# A nanobody against a DUF2063 domain: reading the interface residue by residue

The most distinctive feature of this site is a phenylalanine on a target helix, which three different side chains of the starting binder share as a partner. Around it lie methionines, a leucine and a tyrosine; farther along the helical surface come an aspartate and an arginine. The target is a DUF2063 domain-containing protein from Verrucomicrobiaceae, and the binder is a nanobody, a single antibody domain that makes contact mainly through three loops, CDR1, CDR2 and CDR3.

Target sequence: MTSSEARELSHLLARIGAHLDQSVAFVHDHDTPENFIEYRRAVGKLMGDMFLDVMTPLYHRFPELLPDYLQGPHEIPAAAYLPSFYTPKPVTSTSQERGLEGT

Starting binder sequence: QVQLVEYGGGSVQAGGYLRLSCVASGSIGFIVKMGWYRQAPGKERELVASILVSGLTNYADSVKGRFTISRDNAKNTVYLQMNSLKPEDTAVYYCAATLFGLSGTTYWGQGTQVTVSS

A model of the two together, with the target as the first chain:
Amino acid sequence: MTSSEARELSHLLARIGAHLDQSVAFVHDHDTPENFIEYRRAVGKLMGDMFLDVMTPLYHRFPELLPDYLQGPHEIPAAAYLPSFYTPKPVTSTSQERGLEGT
Amino acid sequence: QVQLVEYGGGSVQAGGYLRLSCVASGSIGFIVKMGWYRQAPGKERELVASILVSGLTNYADSVKGRFTISRDNAKNTVYLQMNSLKPEDTAVYYCAATLFGLSGTTYWGQGTQVTVSS
Repeated sequence: MTSSEARELSHLLARIGAHLDQSVAFVHDHDTPENFIEYRRAVGKLMGDMFLDVMTPLYHRFPELLPDYLQGPHEIPAAAYLPSFYTPKPVTSTSQERGLEGT
Repeated sequence: QVQLVEYGGGSVQAGGYLRLSCVASGSIGFIVKMGWYRQAPGKERELVASILVSGLTNYADSVKGRFTISRDNAKNTVYLQMNSLKPEDTAVYYCAATLFGLSGTTYWGQGTQVTVSS
């Protein structure tokens, strides 16, 4: 596999991870708390296995692809995450970078 | 929908120690990195230590050998053991968590004050 082919695969895997995370938000907004808790647990395990067993070995083989949020050199373009599946409903959490209170 | 709460800040004498903890809660799919940043008055926020879900750590040069980061992935909790504290360690310490999937979105806590008296 070439570096260019590995880059395509890494962007696909990033998009899959984003869709799984969006599915957690979707279930949070549209199902009972009891069902959400179980769904999040199961999907969290899937995402963890994908990151540790699939993505981490890929980054080891192609260190130039390690994302910047993992202190690597690669900035994943925003377009790599599109199309989105679901945009979460608005929240009032501390999701801002500086940790300012959300309103 | 993610909330980070820091614990363990306070005042100590130089040479002392503190242990910080941070608990992440909310609609969290998977946290790939947790870490501690600090900001002193009039300075930019700087990385102190980070830890990946794999256990791989990164430390600022100014804290190597004195601070130890660890995490409990099951509890979505990160810890910072701070030994041999110096007055220059005085800052507000912020917990950060980077989620997998939302373009590596980073969430921040409200911060906890650490003050080291000479």

Residues are counted sequentially along each chain, not by an antibody numbering scheme. The structures and the binding outcomes described here are all computed predictions; none was measured.

The phenylalanine is target F51. In the starting model, binder F30 and V32 from CDR1 and V53 from CDR2 all packed against it. Binder F100, in CDR3, lay among target G17, M47, M50 and M55. Each trial below altered the best design so far, called the parent.

## The hydrophobic surface around F51

Trial 1 was the substitution F30->E. F30 sits in CDR1, where its aromatic ring packed against target M47, G48 and F51. Entry: F30->E, binder against the target, a predicted regression from the parent, which was kept. The model could not place E30 with confidence. A likely reason is that glutamate brings a negative charge to a surface made largely of nonpolar side chains.

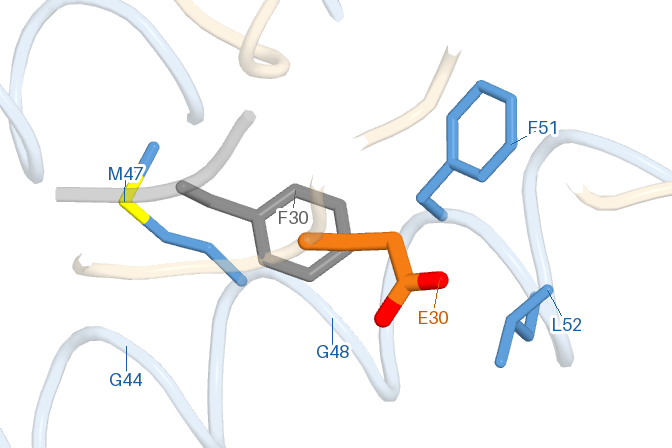
Close-up of F30->E, with the old side chain in gray, the new one in orange and target residues G44, M47, G48, F51 and L52 in blue. Throughout, dashed lines are the polar contacts of just the one model drawn; the description keeps to bonds found in a majority of the models.

Trial 2 was N58->L, at the edge of CDR2. N58 made only slight contact with target Q71. Given N58->L, the variant was expected to equal the parent in binding the target, and the parent stayed in place. L58 found no lasting partner, the modelled pose shifted, and binder W108 lost its packing against target E97. The side chain was probably too peripheral for its change in polarity to count for much.

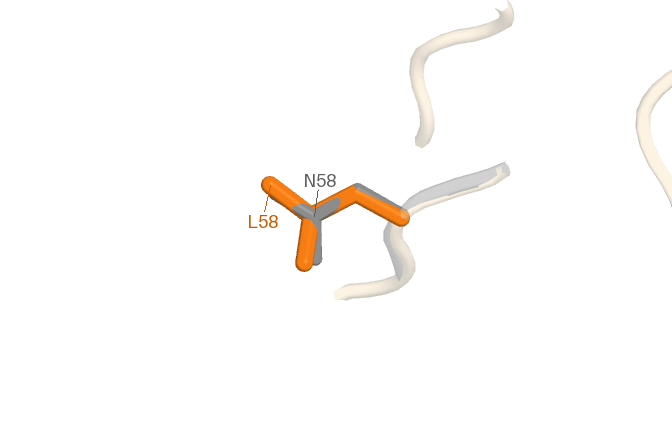
Close-up of N58->L, with the old binder laid onto the new pose and no target residue close enough to be drawn.

Trial 3 joined two substitutions, V32->I/F100->Y. V32, in CDR1, packed on target F51, Y69 and L70; F100, in CDR3, packed on G17, M47, M50 and M55. Relative to the parent, the pair made the binder a poorer predicted binder of the target, so it was not carried forward. Neither new side chain settled into a reliable position. Extra bulk at 32 or an added hydroxyl at 100 could each be at fault, and the trial cannot separate them.

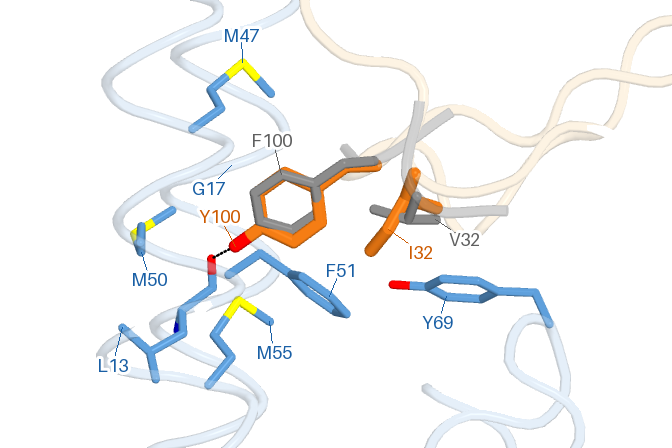
Close-up of F100->Y and V32->I, with target residues L13, G17, M47, M50, F51, M55 and Y69.

## CDR1 beside D21 and R40

Trial 4 was I28->F, in CDR1. I28 only brushed target R40. Given I28->F, the model expected improved binding, and the variant became the new parent. F28 still touched lightly, but now reached target D21 and V24 as well as R40. The larger aromatic side chain probably covers more of this surface than isoleucine did.

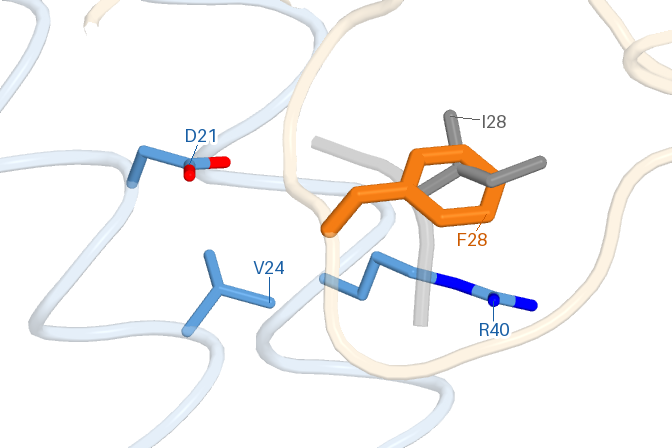
Close-up of I28->F, with target residues D21, V24 and R40.

Trial 5 was G26->F/F100->A. G26, in CDR1, held target R40 through a backbone hydrogen bond, while F100 in CDR3 packed on G17, M47, M50 and M55. For binding to the target, the pair was predicted to be strongly detrimental, and the parent was retained. Neither F26 nor A100 could be positioned dependably. Alanine gives up most of the nonpolar surface of F100, which may explain part of the loss, but the contribution of G26->F remains unknown.

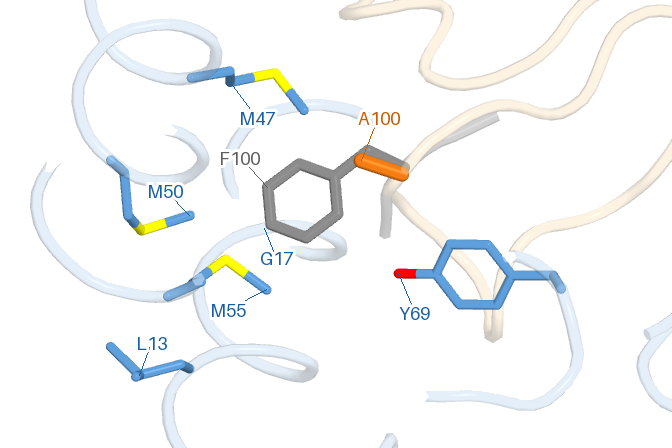
Close-up of F100->A, with target residues L13, G17, M47, M50, M55 and Y69.

Trial 6 returned to CDR1 with V32->F alone. V32 packed on target F51, Y69 and L70. What was modelled in this case was a single enlargement, and it appeared to impair predicted binding severely; the parent stood. The placement of F32 was uncertain. Since phenylalanine is as nonpolar as the surface it faces, size is the likelier problem: the space that holds valine may not admit a ring.

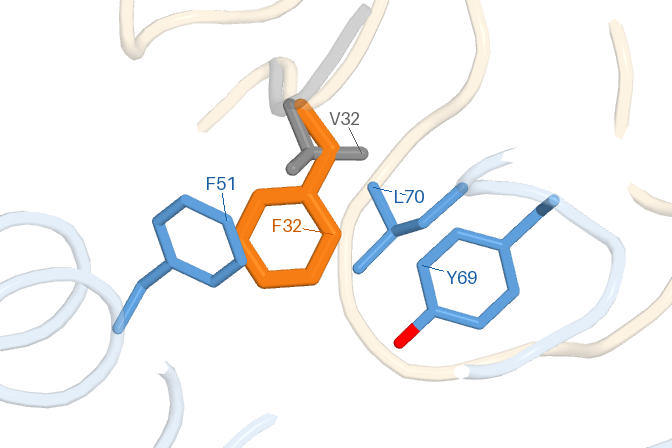
Close-up of V32->F, with target residues F51, Y69 and L70.

Trial 7 was G29->H, also in CDR1. G29 has no side chain, and its backbone made a hydrogen bond to target D21. Entry: G29->H, binder against the target, a predicted regression from the parent, which remained the reference. H29 had no trustworthy position in the model. Any side chain here is an addition where glycine had none, and the imidazole ring may crowd the close approach to D21.

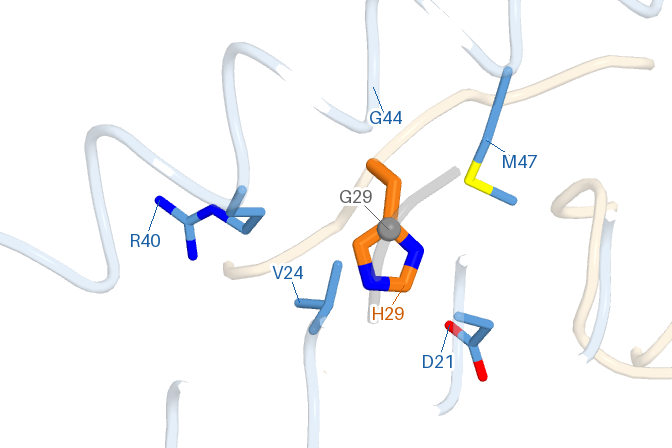
Close-up of G29->H, with target residues D21, V24, R40, G44 and M47.

## Around Y69, L70 and L52

Trial 8 was K33->Y/Y107->L. The side chain of K33, in CDR1, made a hydrogen bond to the backbone of target Y69; Y107, in CDR3, had no lasting target contact. Given K33->Y/Y107->L, the variant was expected to equal the parent, and it was not adopted. Y33 kept only a light touch on Y69, and L107 remained without a partner. The lysine's hydrogen bond therefore may contribute little, although a compensating effect from the second substitution cannot be excluded.

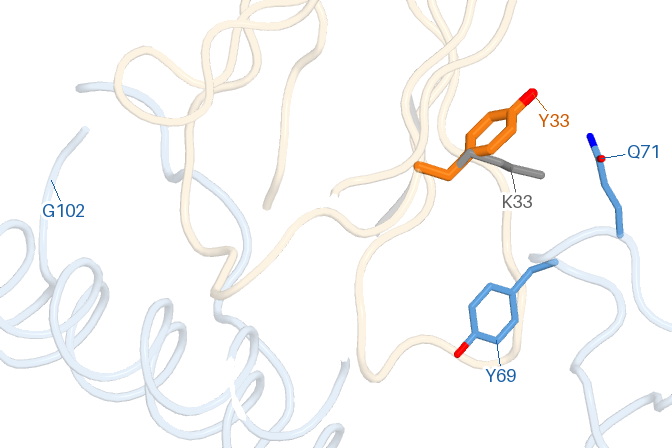
Close-up of K33->Y, with target residues Y69, Q71 and G102.

Trial 9 was K33->I/S103->G. K33 still made its side-chain hydrogen bond to the Y69 backbone, and S103, in CDR3, lightly touched target Y81. Relative to the parent, the pair made the binder a better predicted binder of the target, and it was carried forward. I33 now packed on target L70, G103 lightly touched Y69 and Y81, and the pose shifted. A nonpolar side chain suits the leucine better than a charged one, which may account for some of the gain, though the share of each substitution is unresolved.

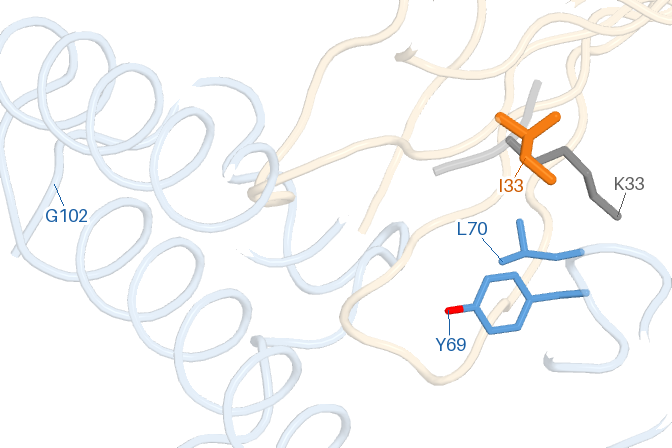
Close-up of K33->I, with target residues Y69, L70 and G102.

Trial 10 was S54->D/G101->A. S54, in CDR2, grazed target L52; G101, in CDR3, lightly touched G17, A18, D21 and M47. Given the pair, the model expected improved binding, and this variant became the parent. D54 packed on L52 and A101 on D21, while binder Q1 lost its packing on target V91. Alanine's small side chain may add contact without crowding the helix, but the trial does not show which substitution mattered.

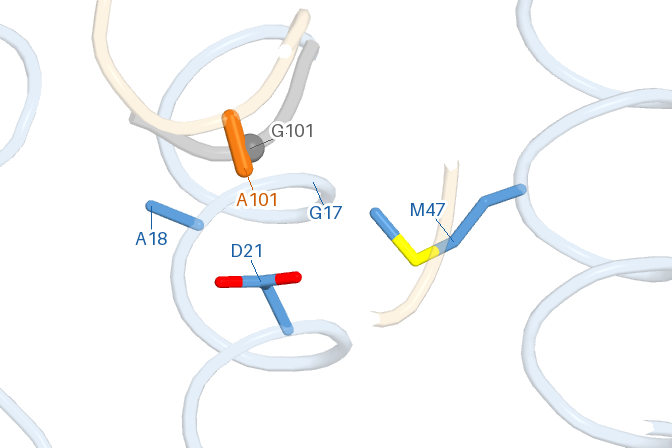
Close-up of G101->A, with target residues G17, A18, D21 and M47.

## S27 and G29 in the CDR1 loop

Trial 11 was S27->L/G104->I. S27 packed on target A25 and H28, and G104, in CDR3, made slight contact with target Y69. For binding to the target, the pair was predicted to be severely detrimental; the parent was unchanged. Neither replacement had a well-defined position. Both are much bulkier than the residues they replaced, so crowding is plausible at either site.

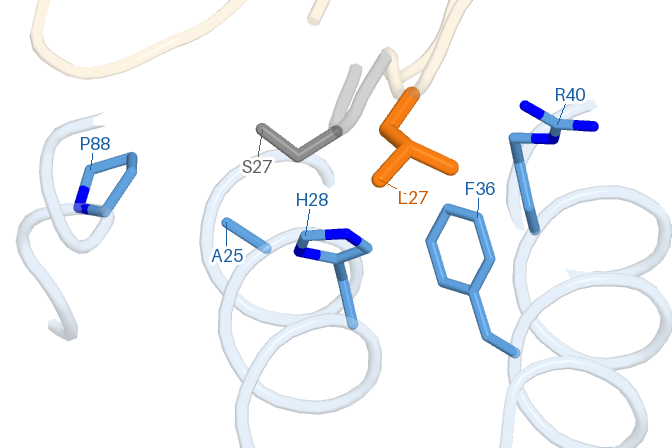
Close-up of S27->L, with target residues A25, H28, F36, R40 and P88.

Trial 12 was S27->I/A101->W. S27 again lay against target A25 and H28, and A101 packed on D21. What was modelled in this case was a large increase in bulk at two places, and it appeared to impair predicted binding greatly, leaving the parent in place. The model offered no reliable placement for I27 or W101. Tryptophan is far larger than alanine and may not fit beside D21, but I27 could be equally responsible.

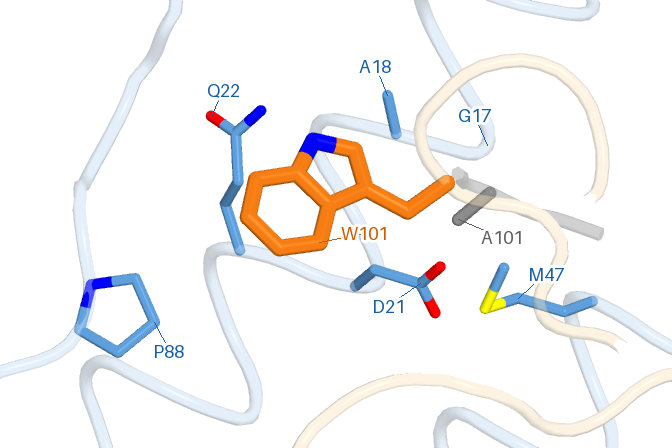
Close-up of A101->W, with target residues G17, A18, D21, Q22, M47 and P88.

Trial 13 was S27->Y/G29->L. S27 packed on target A25 and H28, while the G29 backbone held its hydrogen bond to D21. Entry: S27->Y/G29->L, binder against the target, a large predicted regression from the parent, which was kept. Y27 and L29 were both poorly resolved. Added bulk at two nearby loop positions is the simplest explanation, without saying which was worse.

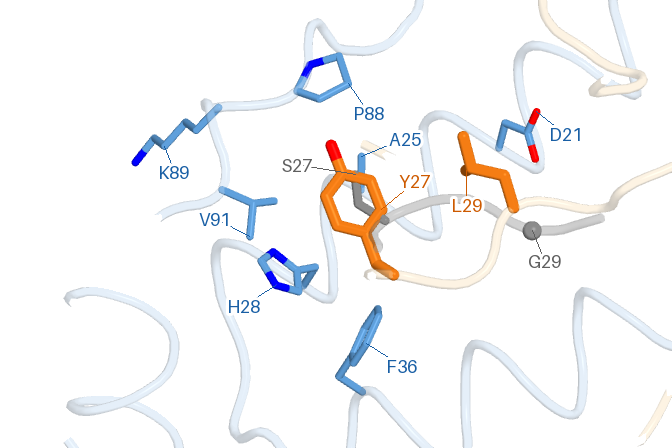
Close-up of S27->Y and G29->L, with target residues D21, A25, H28, F36, P88, K89 and V91.

Trial 14 was G29->S by itself, again testing the glycine whose backbone was hydrogen-bonded to target D21. Given G29->S, the variant was expected to fall short of the parent, which was retained. Yet S29 kept the backbone hydrogen bond, added one from its side chain to D21, and packed on D21 and V24. The contacts do not explain the loss; they show that a longer list of contacts need not mean stronger predicted binding.

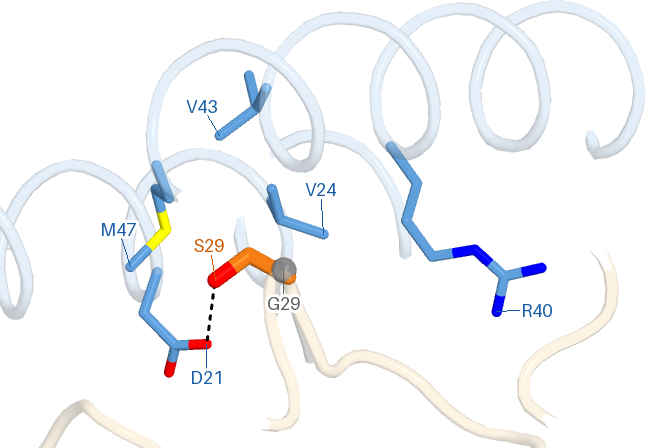
Close-up of G29->S, with target residues D21, V24, R40, V43 and M47.

Trial 15 was G29->R/V53->P. The G29 backbone was bonded to D21, and V53, in CDR2, packed on target F51 and L52. Relative to the parent, the pair made the binder a much poorer predicted binder, and it was set aside. Neither R29 nor P53 took up a dependable position. Arginine's opposite charge to D21 evidently did not rescue the pair; its size may have been a burden, though proline could also have done the damage.

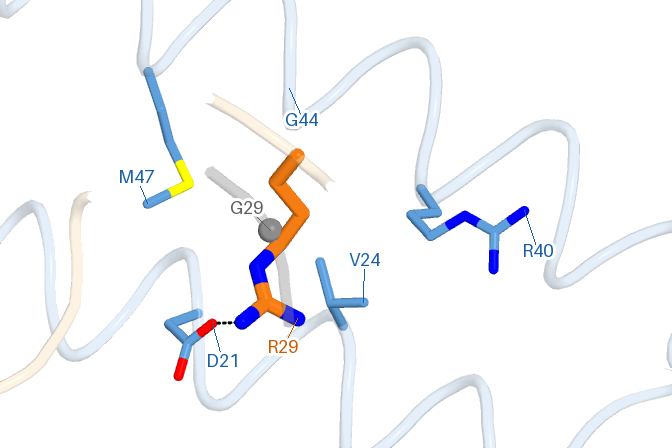
Close-up of G29->R, with target residues D21, V24, R40, G44 and M47.

## Across the helices: CDR1, CDR2 and CDR3

Trial 16 was F30->Y/V53->E. F30 packed on target M47, G48 and F51, and V53 on F51 and L52. Given the pair, the model expected diminished binding, and the parent held its place. Y30 preserved all three of F30's contacts, whereas E53 only skimmed G48 and L52. A charged glutamate is a poor match for that nonpolar surface, a possible cause, but the tyrosine's added hydroxyl was not tested separately.

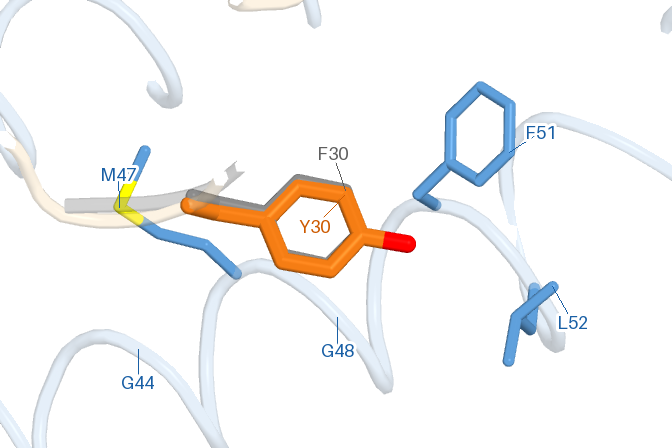
Close-up of F30->Y, with target residues G44, M47, G48, F51 and L52.

Trial 17 was V32->M/G103->F. V32 packed on target F51 and Y69; G103 lightly touched D68, Y69 and Y81. For binding to the target, the pair was predicted to be strongly detrimental, so the parent continued. M32 kept F51 and Y69, F103 packed on target A78, and elsewhere binder Q1 gained V91 and L102 gained Y81. These contacts do not account for the loss.

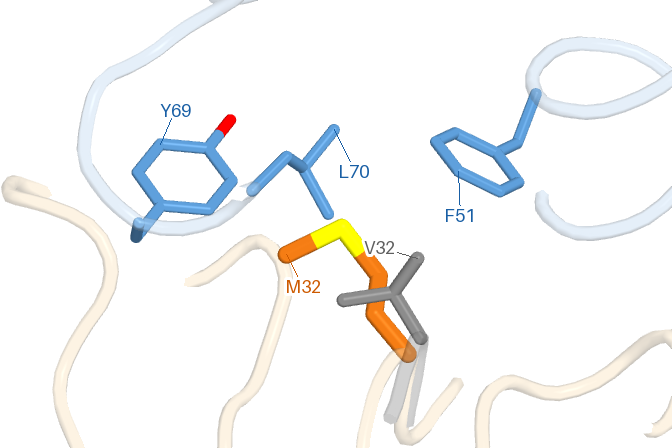
Close-up of V32->M, with target residues F51, Y69 and L70.

Trial 18 was F28->V. F28 lightly touched target D21, V24 and R40. What was modelled in this case was a smaller, non-aromatic side chain, and it appeared to impair predicted binding; the parent stayed. V28 still brushed the same three residues, but the nearby G26 backbone lost its hydrogen bond to R40. Valine's smaller surface probably serves this spot less well than the phenylalanine ring.

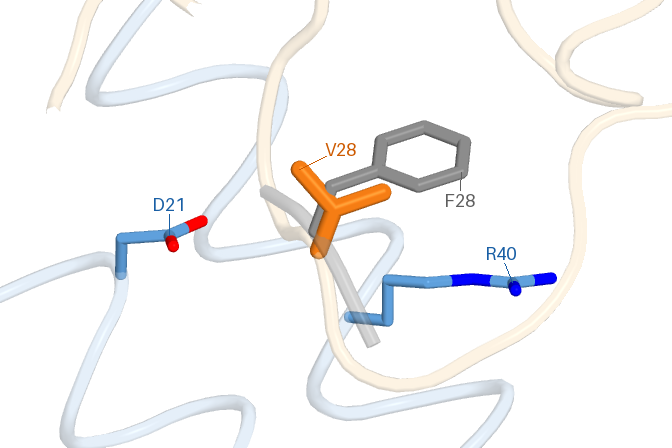
Close-up of F28->V, with target residues D21 and R40.

Trial 19 was L102->R, in CDR3. L102 had no lasting target contact in the parent. Entry: L102->R, binder against the target, a predicted improvement on the parent, and the variant replaced it. R102 formed a salt bridge with target D21. The attraction of opposite charges is the likely reason.

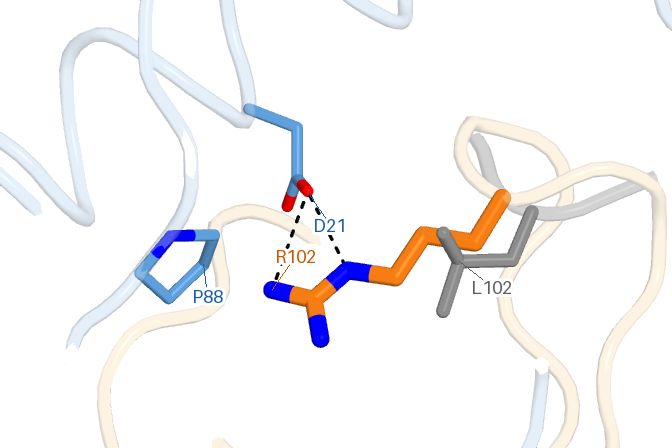
Close-up of L102->R, with target residues D21 and P88.

## The assembled interface

The variant from trial 19 was the overall best, predicted to bind far better than the starting design. It carries I28->F, K33->I, S54->D, G101->A, L102->R and S103->G.

Final binder sequence: QVQLVEYGGGSVQAGGYLRLSCVASGSFGFIVIMGWYRQAPGKERELVASILVDGLTNYADSVKGRFTISRDNAKNTVYLQMNSLKPEDTAVYYCAATLFARGGTTYWGQGTQVTVSS

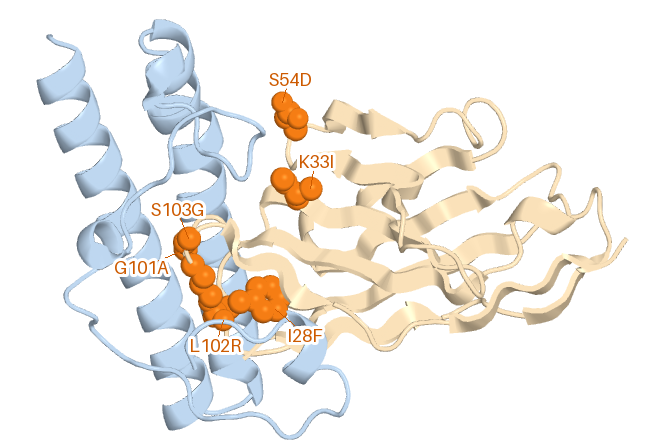
The whole final complex, with the target in pale blue, the binder in pale orange and the side chains that differ from the start as orange spheres.

## What this target wants from a binder

The predictions favor a nonpolar core facing F51 and its neighbours. Position 30 wants phenylalanine: glutamate alone lost ground, and tyrosine did so alongside V53->E. Position 32 wants valine, since phenylalanine alone was much worse and the pairs containing isoleucine or methionine also fell back. V53 and F100 are best left nonpolar, with F100 aromatic, though every change to them came with a companion.

Along D21 and R40, the predictions favor glycine at 29, where even serine cost something, and phenylalanine over isoleucine or valine at 28. G26 contributes a backbone hydrogen bond and is prudently kept. Small serine at 27 looks preferable to large replacements, although none was tried alone. Arginine at 102 supplies a positive charge for D21; at 29, together with V53->P, arginine brought no such benefit.

Isoleucine at 33, aspartate at 54, alanine at 101 and glycine at 103 belong to favorable pairs, so their separate values remain open. What to avoid is charge against the nonpolar surface and bulk where the loops approach closely.